# Minibinder mutations at the surface of a molybdopterin synthase sulfur carrier subunit

The site posed a problem of mixed chemistry: exposed aromatic and aliphatic side chains lay beside charged groups and open stretches of backbone, and a binder had to accommodate them all. The target was the molybdopterin synthase sulfur carrier subunit from Gammaproteobacteria, and the binder was a helical minibinder of 84 residues. However plausible, the structures and binding effects described here were all computed, not measured.

Target sequence: MRVQVRFFAALRERAGTPALEVKVPAGATVAEVWSAATPEESFADNVLAAKNMQYVGFDSPVEEGDEIAFFPPVTGGAG

Starting binder: SRREKRRLLGKAEDLFDRLLDAIRDGDPMARKQRLFSQLVDTLNELQIAAGKDLSGSIAKLKRMDVNDKEAVVLTYAIISALDQ

The starting binder met the target with two helices. Helix 1 lay against target Arg6, Phe8, Ala9, Arg12, Phe71, Pro72 and Val74. Helix 4 also reached target Phe8 and Phe71, along with Met53, Tyr55, Glu67 and Ala69. Each trial made one mutation in the incumbent, the best design up to that point, and was compared with it.

## Trial 1: D17Y

For binding to the target, D17Y was predicted to be harmful. In helix 1, binder Asp17 had hydrogen-bonded to the backbone of target Ala9, packed against Ala9 and Arg12, and formed a salt bridge with Arg12. The tyrosine variant could not be placed reliably. Its ring was probably too bulky for a spot where a short polar group met the backbone.

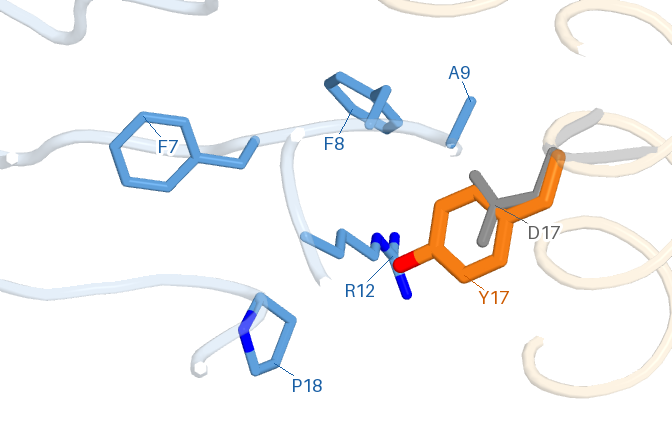
D17Y laid onto the earlier design's pose, with the old side chain gray, the new one orange, and target residues including Phe8, Ala9 and Arg12 blue. The close-ups each come from a single predicted structure, whose polar contacts are dashed; a bond that most other predictions lack is treated as absent in the text.

## Trial 2: Y76R

Y76R greatly weakened modelled binding. Binder Tyr76, in helix 4, had rested against target Phe8, Met53, Glu67, Ala69 and Phe71 and hydrogen-bonded to Glu67. No dependable pose emerged with arginine. Although it could in principle pair with the glutamate, a flexible, charged chain seemed a poor substitute for a ring among mostly nonpolar neighbours.

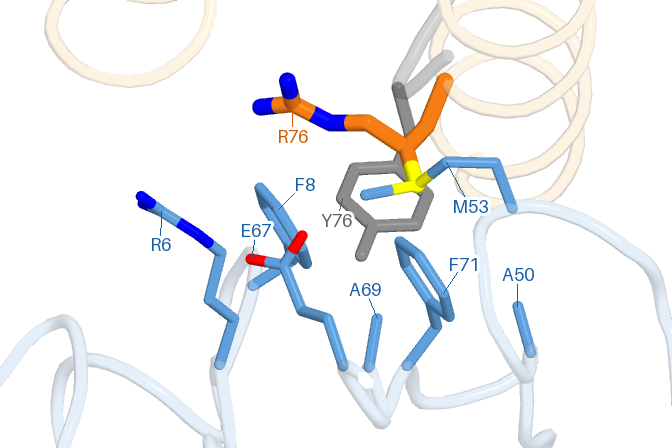
Y76R among target Phe8, Met53, Glu67, Ala69 and Phe71.

## Trial 3: S80I

S80I in the binder was expected to lower affinity for the target. Ser80, further along helix 4, had only grazed target Arg6, Met53 and Glu67. The variant's placement was uncertain, and such light contacts explained little, though a branched hydrocarbon may have crowded this partly charged edge.

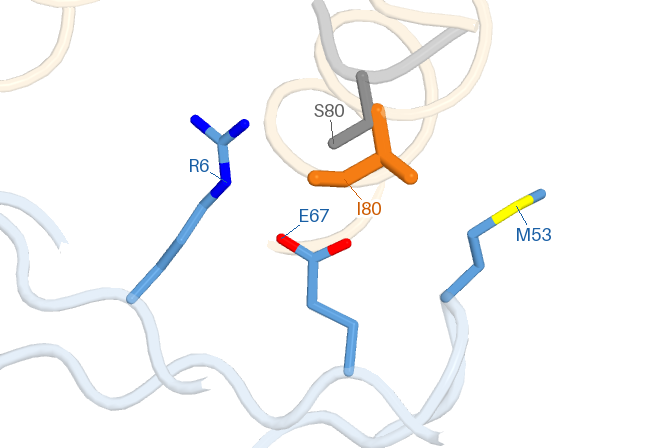
S80I beside target Arg6, Met53 and Glu67.

## Trial 4: A77T

Carrying A77T, the binder formed a weaker predicted interaction than the incumbent did. The methyl group of binder Ala77, in helix 4, had packed against target Met53, whereas the threonine variant lacked a well-defined pose. Threonine branches at its beta carbon, which suits helices poorly and may have put bulk too near the backbone.

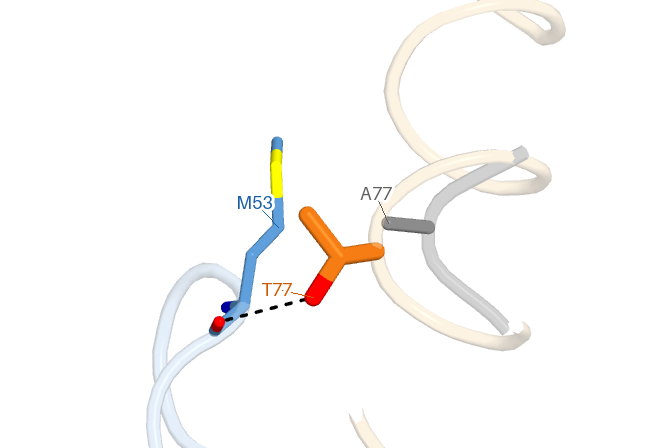
A77T next to target Met53.

## Trial 5: S80D

S80D was computed to be detrimental to binding. Binder Ser80 had made only glancing contact with target Arg6, Met53 and Glu67, and the aspartate could not be positioned with confidence. Repulsion from Glu67 might have outweighed any attraction to Arg6, but the contacts did not settle this.

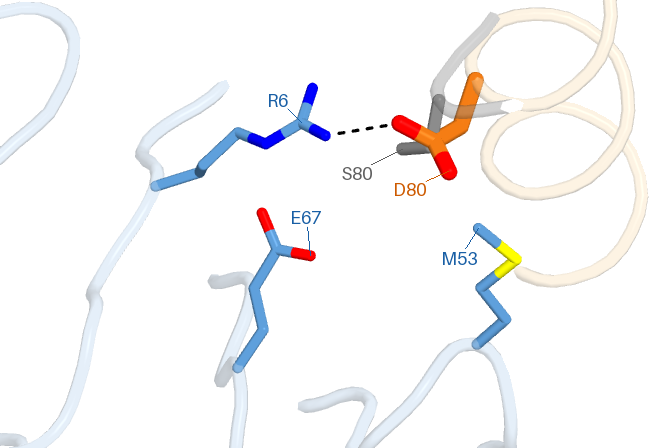
S80D with target Arg6, Met53 and Glu67.

## Trial 6: Y76K

The predicted effect of Y76K was to weaken binding severely. It removed the binder ring that had packed among target Phe8, Met53 and Phe71, along with the hydroxyl bonded to Glu67, and left no trustworthy pose. As with arginine, a positive charge apparently could not make up for the lost packing.

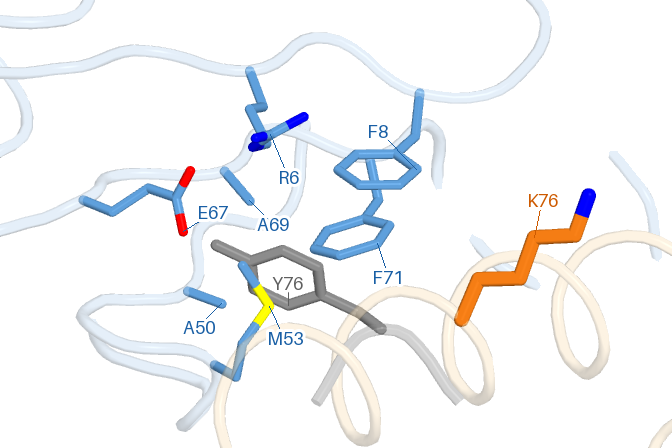
Y76K surrounded by target Phe8, Met53, Glu67 and Phe71.

## Trial 7: A77I

A77I was expected to reduce affinity. Binder Ala77 had touched target Met53, and isoleucine offered more nonpolar surface, yet its complex was poorly defined. Threonine and isoleucine differ in polarity but share a beta branch, which suggested that shape was the difficulty.

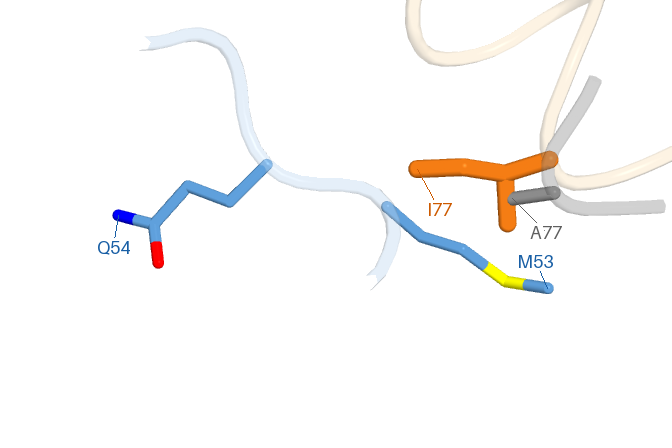
A77I near target Met53 and Gln54.

## Trial 8: Y76F

With Y76F, the modelled interaction was weaker than the incumbent's. Phenylalanine kept the ring of binder Tyr76 but lacked the hydroxyl that had bonded to target Glu67. Its pose was unreliable, so retained packing could not be confirmed. Still, the loss implied that the hydroxyl mattered, and it was milder than with either charged replacement.

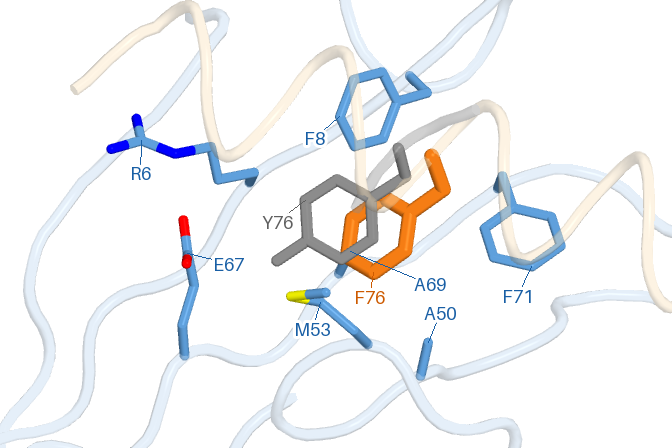
Y76F with target Phe8, Met53, Glu67 and Phe71.

## Trial 9: Y76M

For predicted binding, Y76M was harmful. Methionine offered neither the flat ring that binder Tyr76 had set against target Phe8 and Phe71 nor a donor for Glu67, and its placement remained unresolved. It cost less than arginine or lysine, plausibly because it was nonpolar. The starting design remained the incumbent.

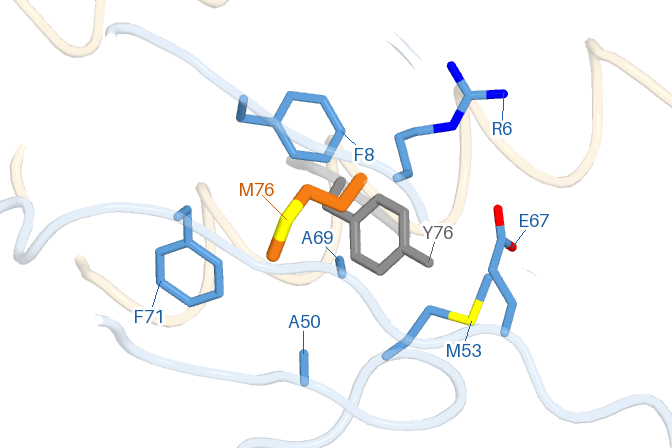
Y76M amid target Phe8, Met53, Glu67, Ala69 and Phe71.

## Trial 10: A77Q

A77Q strengthened computed binding, and the variant became the incumbent. Like alanine, binder Gln77 packed against target Met53, but it also hydrogen-bonded to that residue's backbone. Elsewhere, binder Arg24 gained contact with target Pro73. Glutamine is unbranched near the helix and carries its amide at the tip, which probably let it reach the backbone without the crowding suspected for threonine and isoleucine.

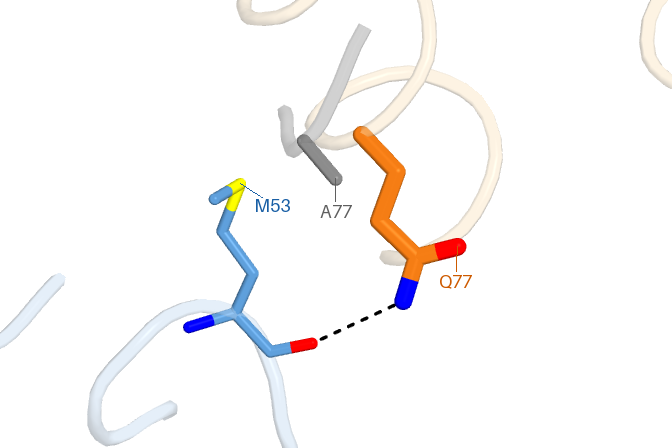
A77Q alongside target Met53.

## Trial 11: L20Q

L20Q was expected to lower affinity sharply. In the incumbent, binder Leu20 of helix 1 had lain against target Ala9 and Pro72. The glutamine variant gave no credible arrangement. Here an amide would have faced nonpolar side chains, likely giving up its water without a hydrogen bond in return.

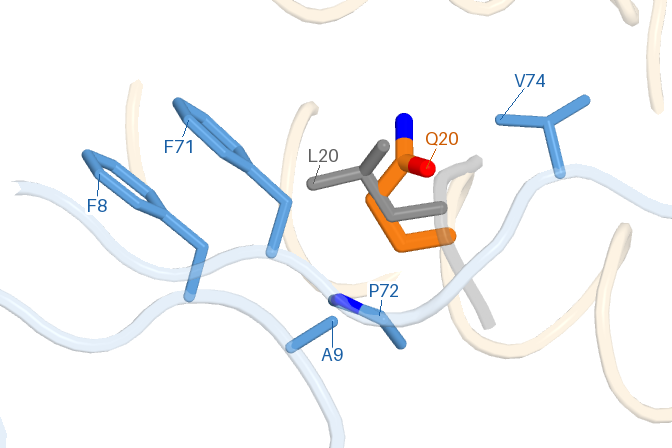
L20Q among target Phe8, Ala9, Phe71, Pro72 and Val74.

## Trial 12: F16L

Carrying F16L, the binder was predicted to hold the target far more weakly than the incumbent did. Binder Phe16, in helix 1, had packed against the rings of target Phe8 and Phe71. The leucine variant had no clear pose. Hydrophobicity alone seemed insufficient, and the reach and flat face of the ring were probably needed.

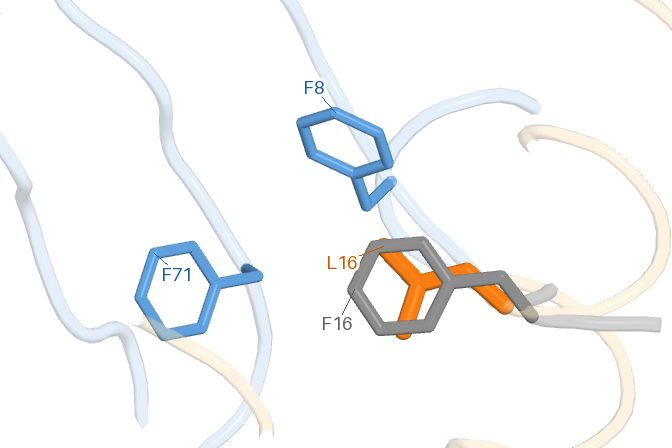
F16L opposite target Phe8 and Phe71.

## Trial 13: V73L

For modelled binding, V73L was highly beneficial, and it joined A77Q in the incumbent. Binder Val73, in helix 4, had packed against target Met53 and Tyr55. Leucine kept both partners and also reached Gln54 between them. The longer side chain likely filled this stretch of surface more completely, and leucine's greater preference for helices may have helped.

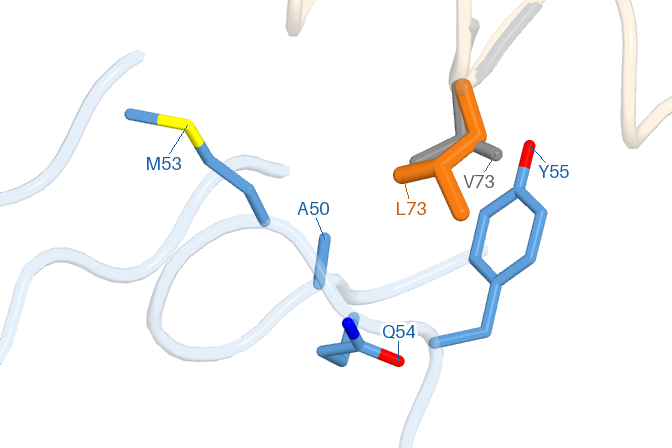
V73L beside target Ala50, Met53, Gln54 and Tyr55.

## Trial 14: L73S

L73S weakened predicted binding by a wide margin. Binder Leu73 had spanned target Met53, Gln54 and Tyr55, while the serine variant could not be seated with any certainty. Small and polar, serine presumably left that surface uncovered.

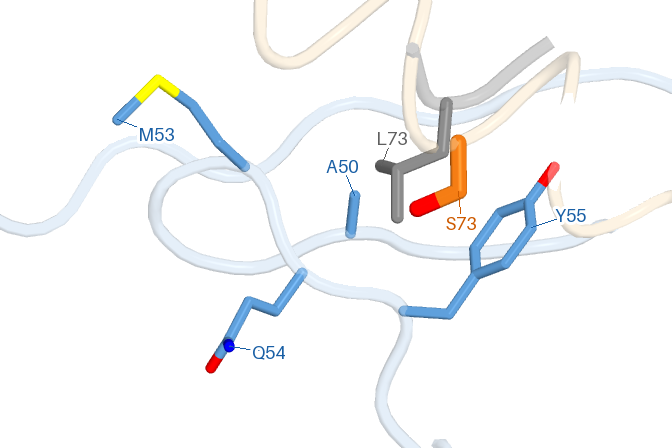
L73S with target Ala50, Met53, Gln54 and Tyr55.

## Trial 15: L73E

L73E was expected to cause a large drop in affinity. The packing of binder Leu73 against target Met53, Gln54 and Tyr55 gave way to an ill-defined complex. Glutamate had the length that serine lacked, so the likely problem was burying a charge. The position appeared to need both reach and nonpolar character.

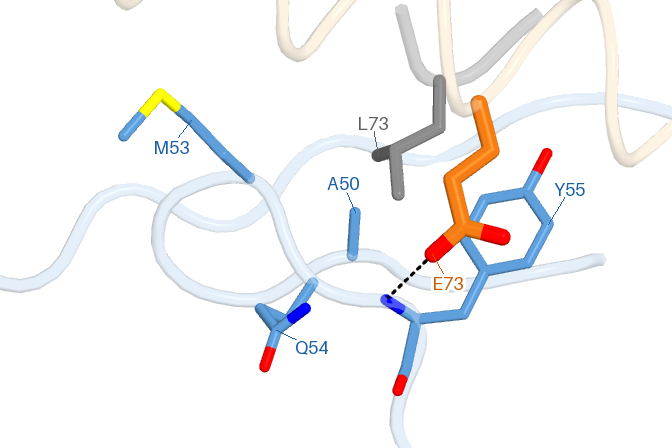
L73E near target Ala50, Met53, Gln54 and Tyr55.

## Trial 16: D17N

With D17N, the computed interaction was stronger than the incumbent's, and the mutation was carried forward with V73L/A77Q. Binder Asn17 kept the hydrogen bond to the backbone of target Ala9 and the packing against Ala9 and Arg12, but lost the salt bridge to Arg12. Binder Glu13 also lost its salt bridge to target Arg6, while binder Arg24 gained contact with target Pro72.

These changes did not fully explain the gain. Taken with the tyrosine result, they suggested that compact size and the backbone bond mattered more than charge, perhaps because a neutral amide costs less to bury than a carboxylate.

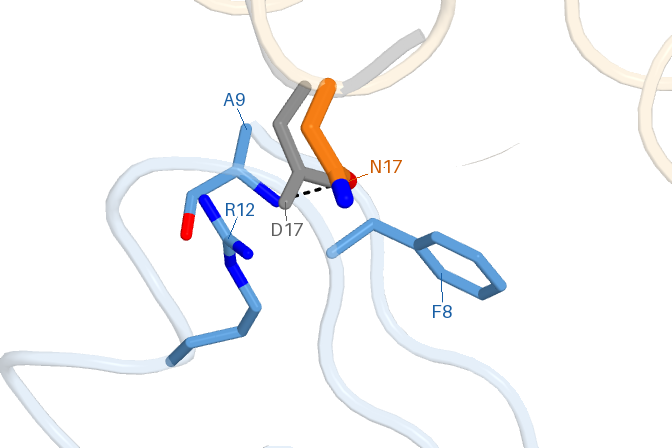
D17N next to target Phe8, Ala9 and Arg12.

## Trial 17: Q77A

The reversion Q77A was predicted to be very harmful to binding. Binder Gln77 had packed against target Met53 and bonded to its backbone, whereas alanine now scarcely reached it. Binder Ser80 also lost its packing against Met53, as did binder Arg24 against target Pro72. The glutamine therefore seemed to help seat the binder beyond its own contact.

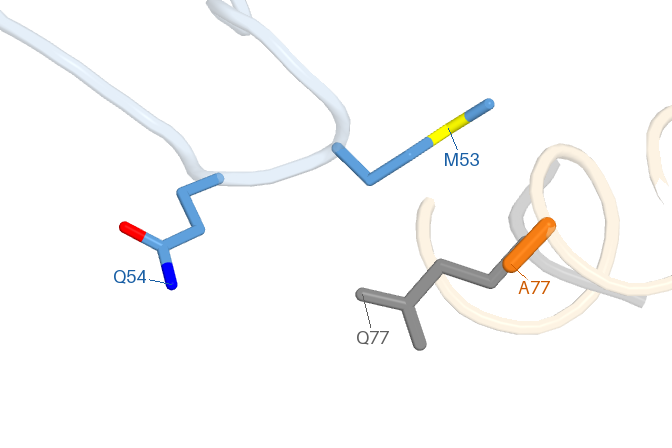
Q77A beside target Met53 and Gln54.

## Trial 18: I23F

I23F weakened modelled binding. Binder Ile23, in helix 1, had packed against target Val74, and phenylalanine did too, but binder Arg24 lost contact with target Pro72. The larger ring found no additional partner and may have nudged this end of the helix out of place.

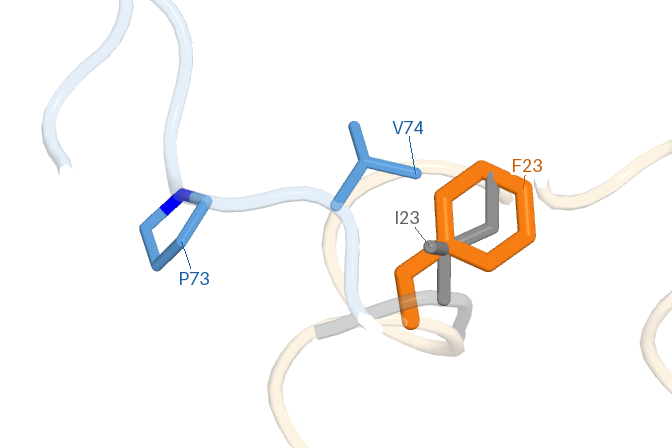
I23F with target Pro73 and Val74.

## Trial 19: F36H

F36H was expected to leave affinity about the same, and the incumbent was retained. Binder position 36 lay in helix 2, where neither phenylalanine nor histidine made lasting contact with the target. That likely explained why a more polar ring made little difference.

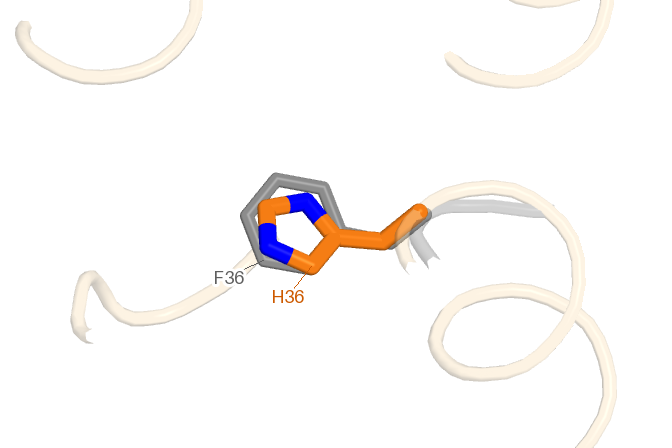
F36H, with no target residue near enough to be drawn.

## The final design: D17N/V73L/A77Q

The best design overall carried D17N/V73L/A77Q. It was predicted to bind far better than the starting design, and its interface was modelled with confidence.

Final binder: SRREKRRLLGKAEDLFNRLLDAIRDGDPMARKQRLFSQLVDTLNELQIAAGKDLSGSIAKLKRMDVNDKEAVLLTYQIISALDQ

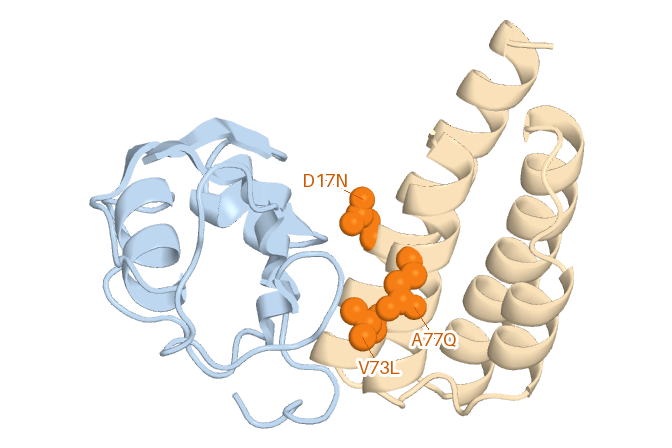
The whole final complex, with the target pale blue, the binder pale orange and the side chains that differ from the start as orange spheres.

## What this target wants from a binder

The predictions favored an aromatic centre, with binder Phe16 and Tyr76 against target Phe8 and Phe71 and the tyrosine hydroxyl bonded to target Glu67. Around it they favored aliphatic side chains of fitting size: binder Leu20 on target Phe8 and Ala9, binder Ile23 on target Val74, and binder Leu73 across target Met53, Gln54 and Tyr55.

For the target's exposed backbone, the predictions preferred neutral amides, with binder Asn17 bonding to target Ala9 and binder Gln77 to target Met53. The starting salt bridges appeared dispensable. The final model also had hydrogen bonds involving backbone between binder Asp21 and target Ala10 and between binder Lys69 and target Tyr55, though no trial tested them.

The binder changes most to avoid, by these predictions, were a positive charge at position 76, polar or charged replacements for Leu20 or Leu73, loss of the ring at 16, and trimming Gln77 to alanine. Smaller but clear predicted penalties followed phenylalanine or methionine at 76, beta branching at 77, an aromatic ring at 17 or 23, and isoleucine or aspartate in place of the small Ser80.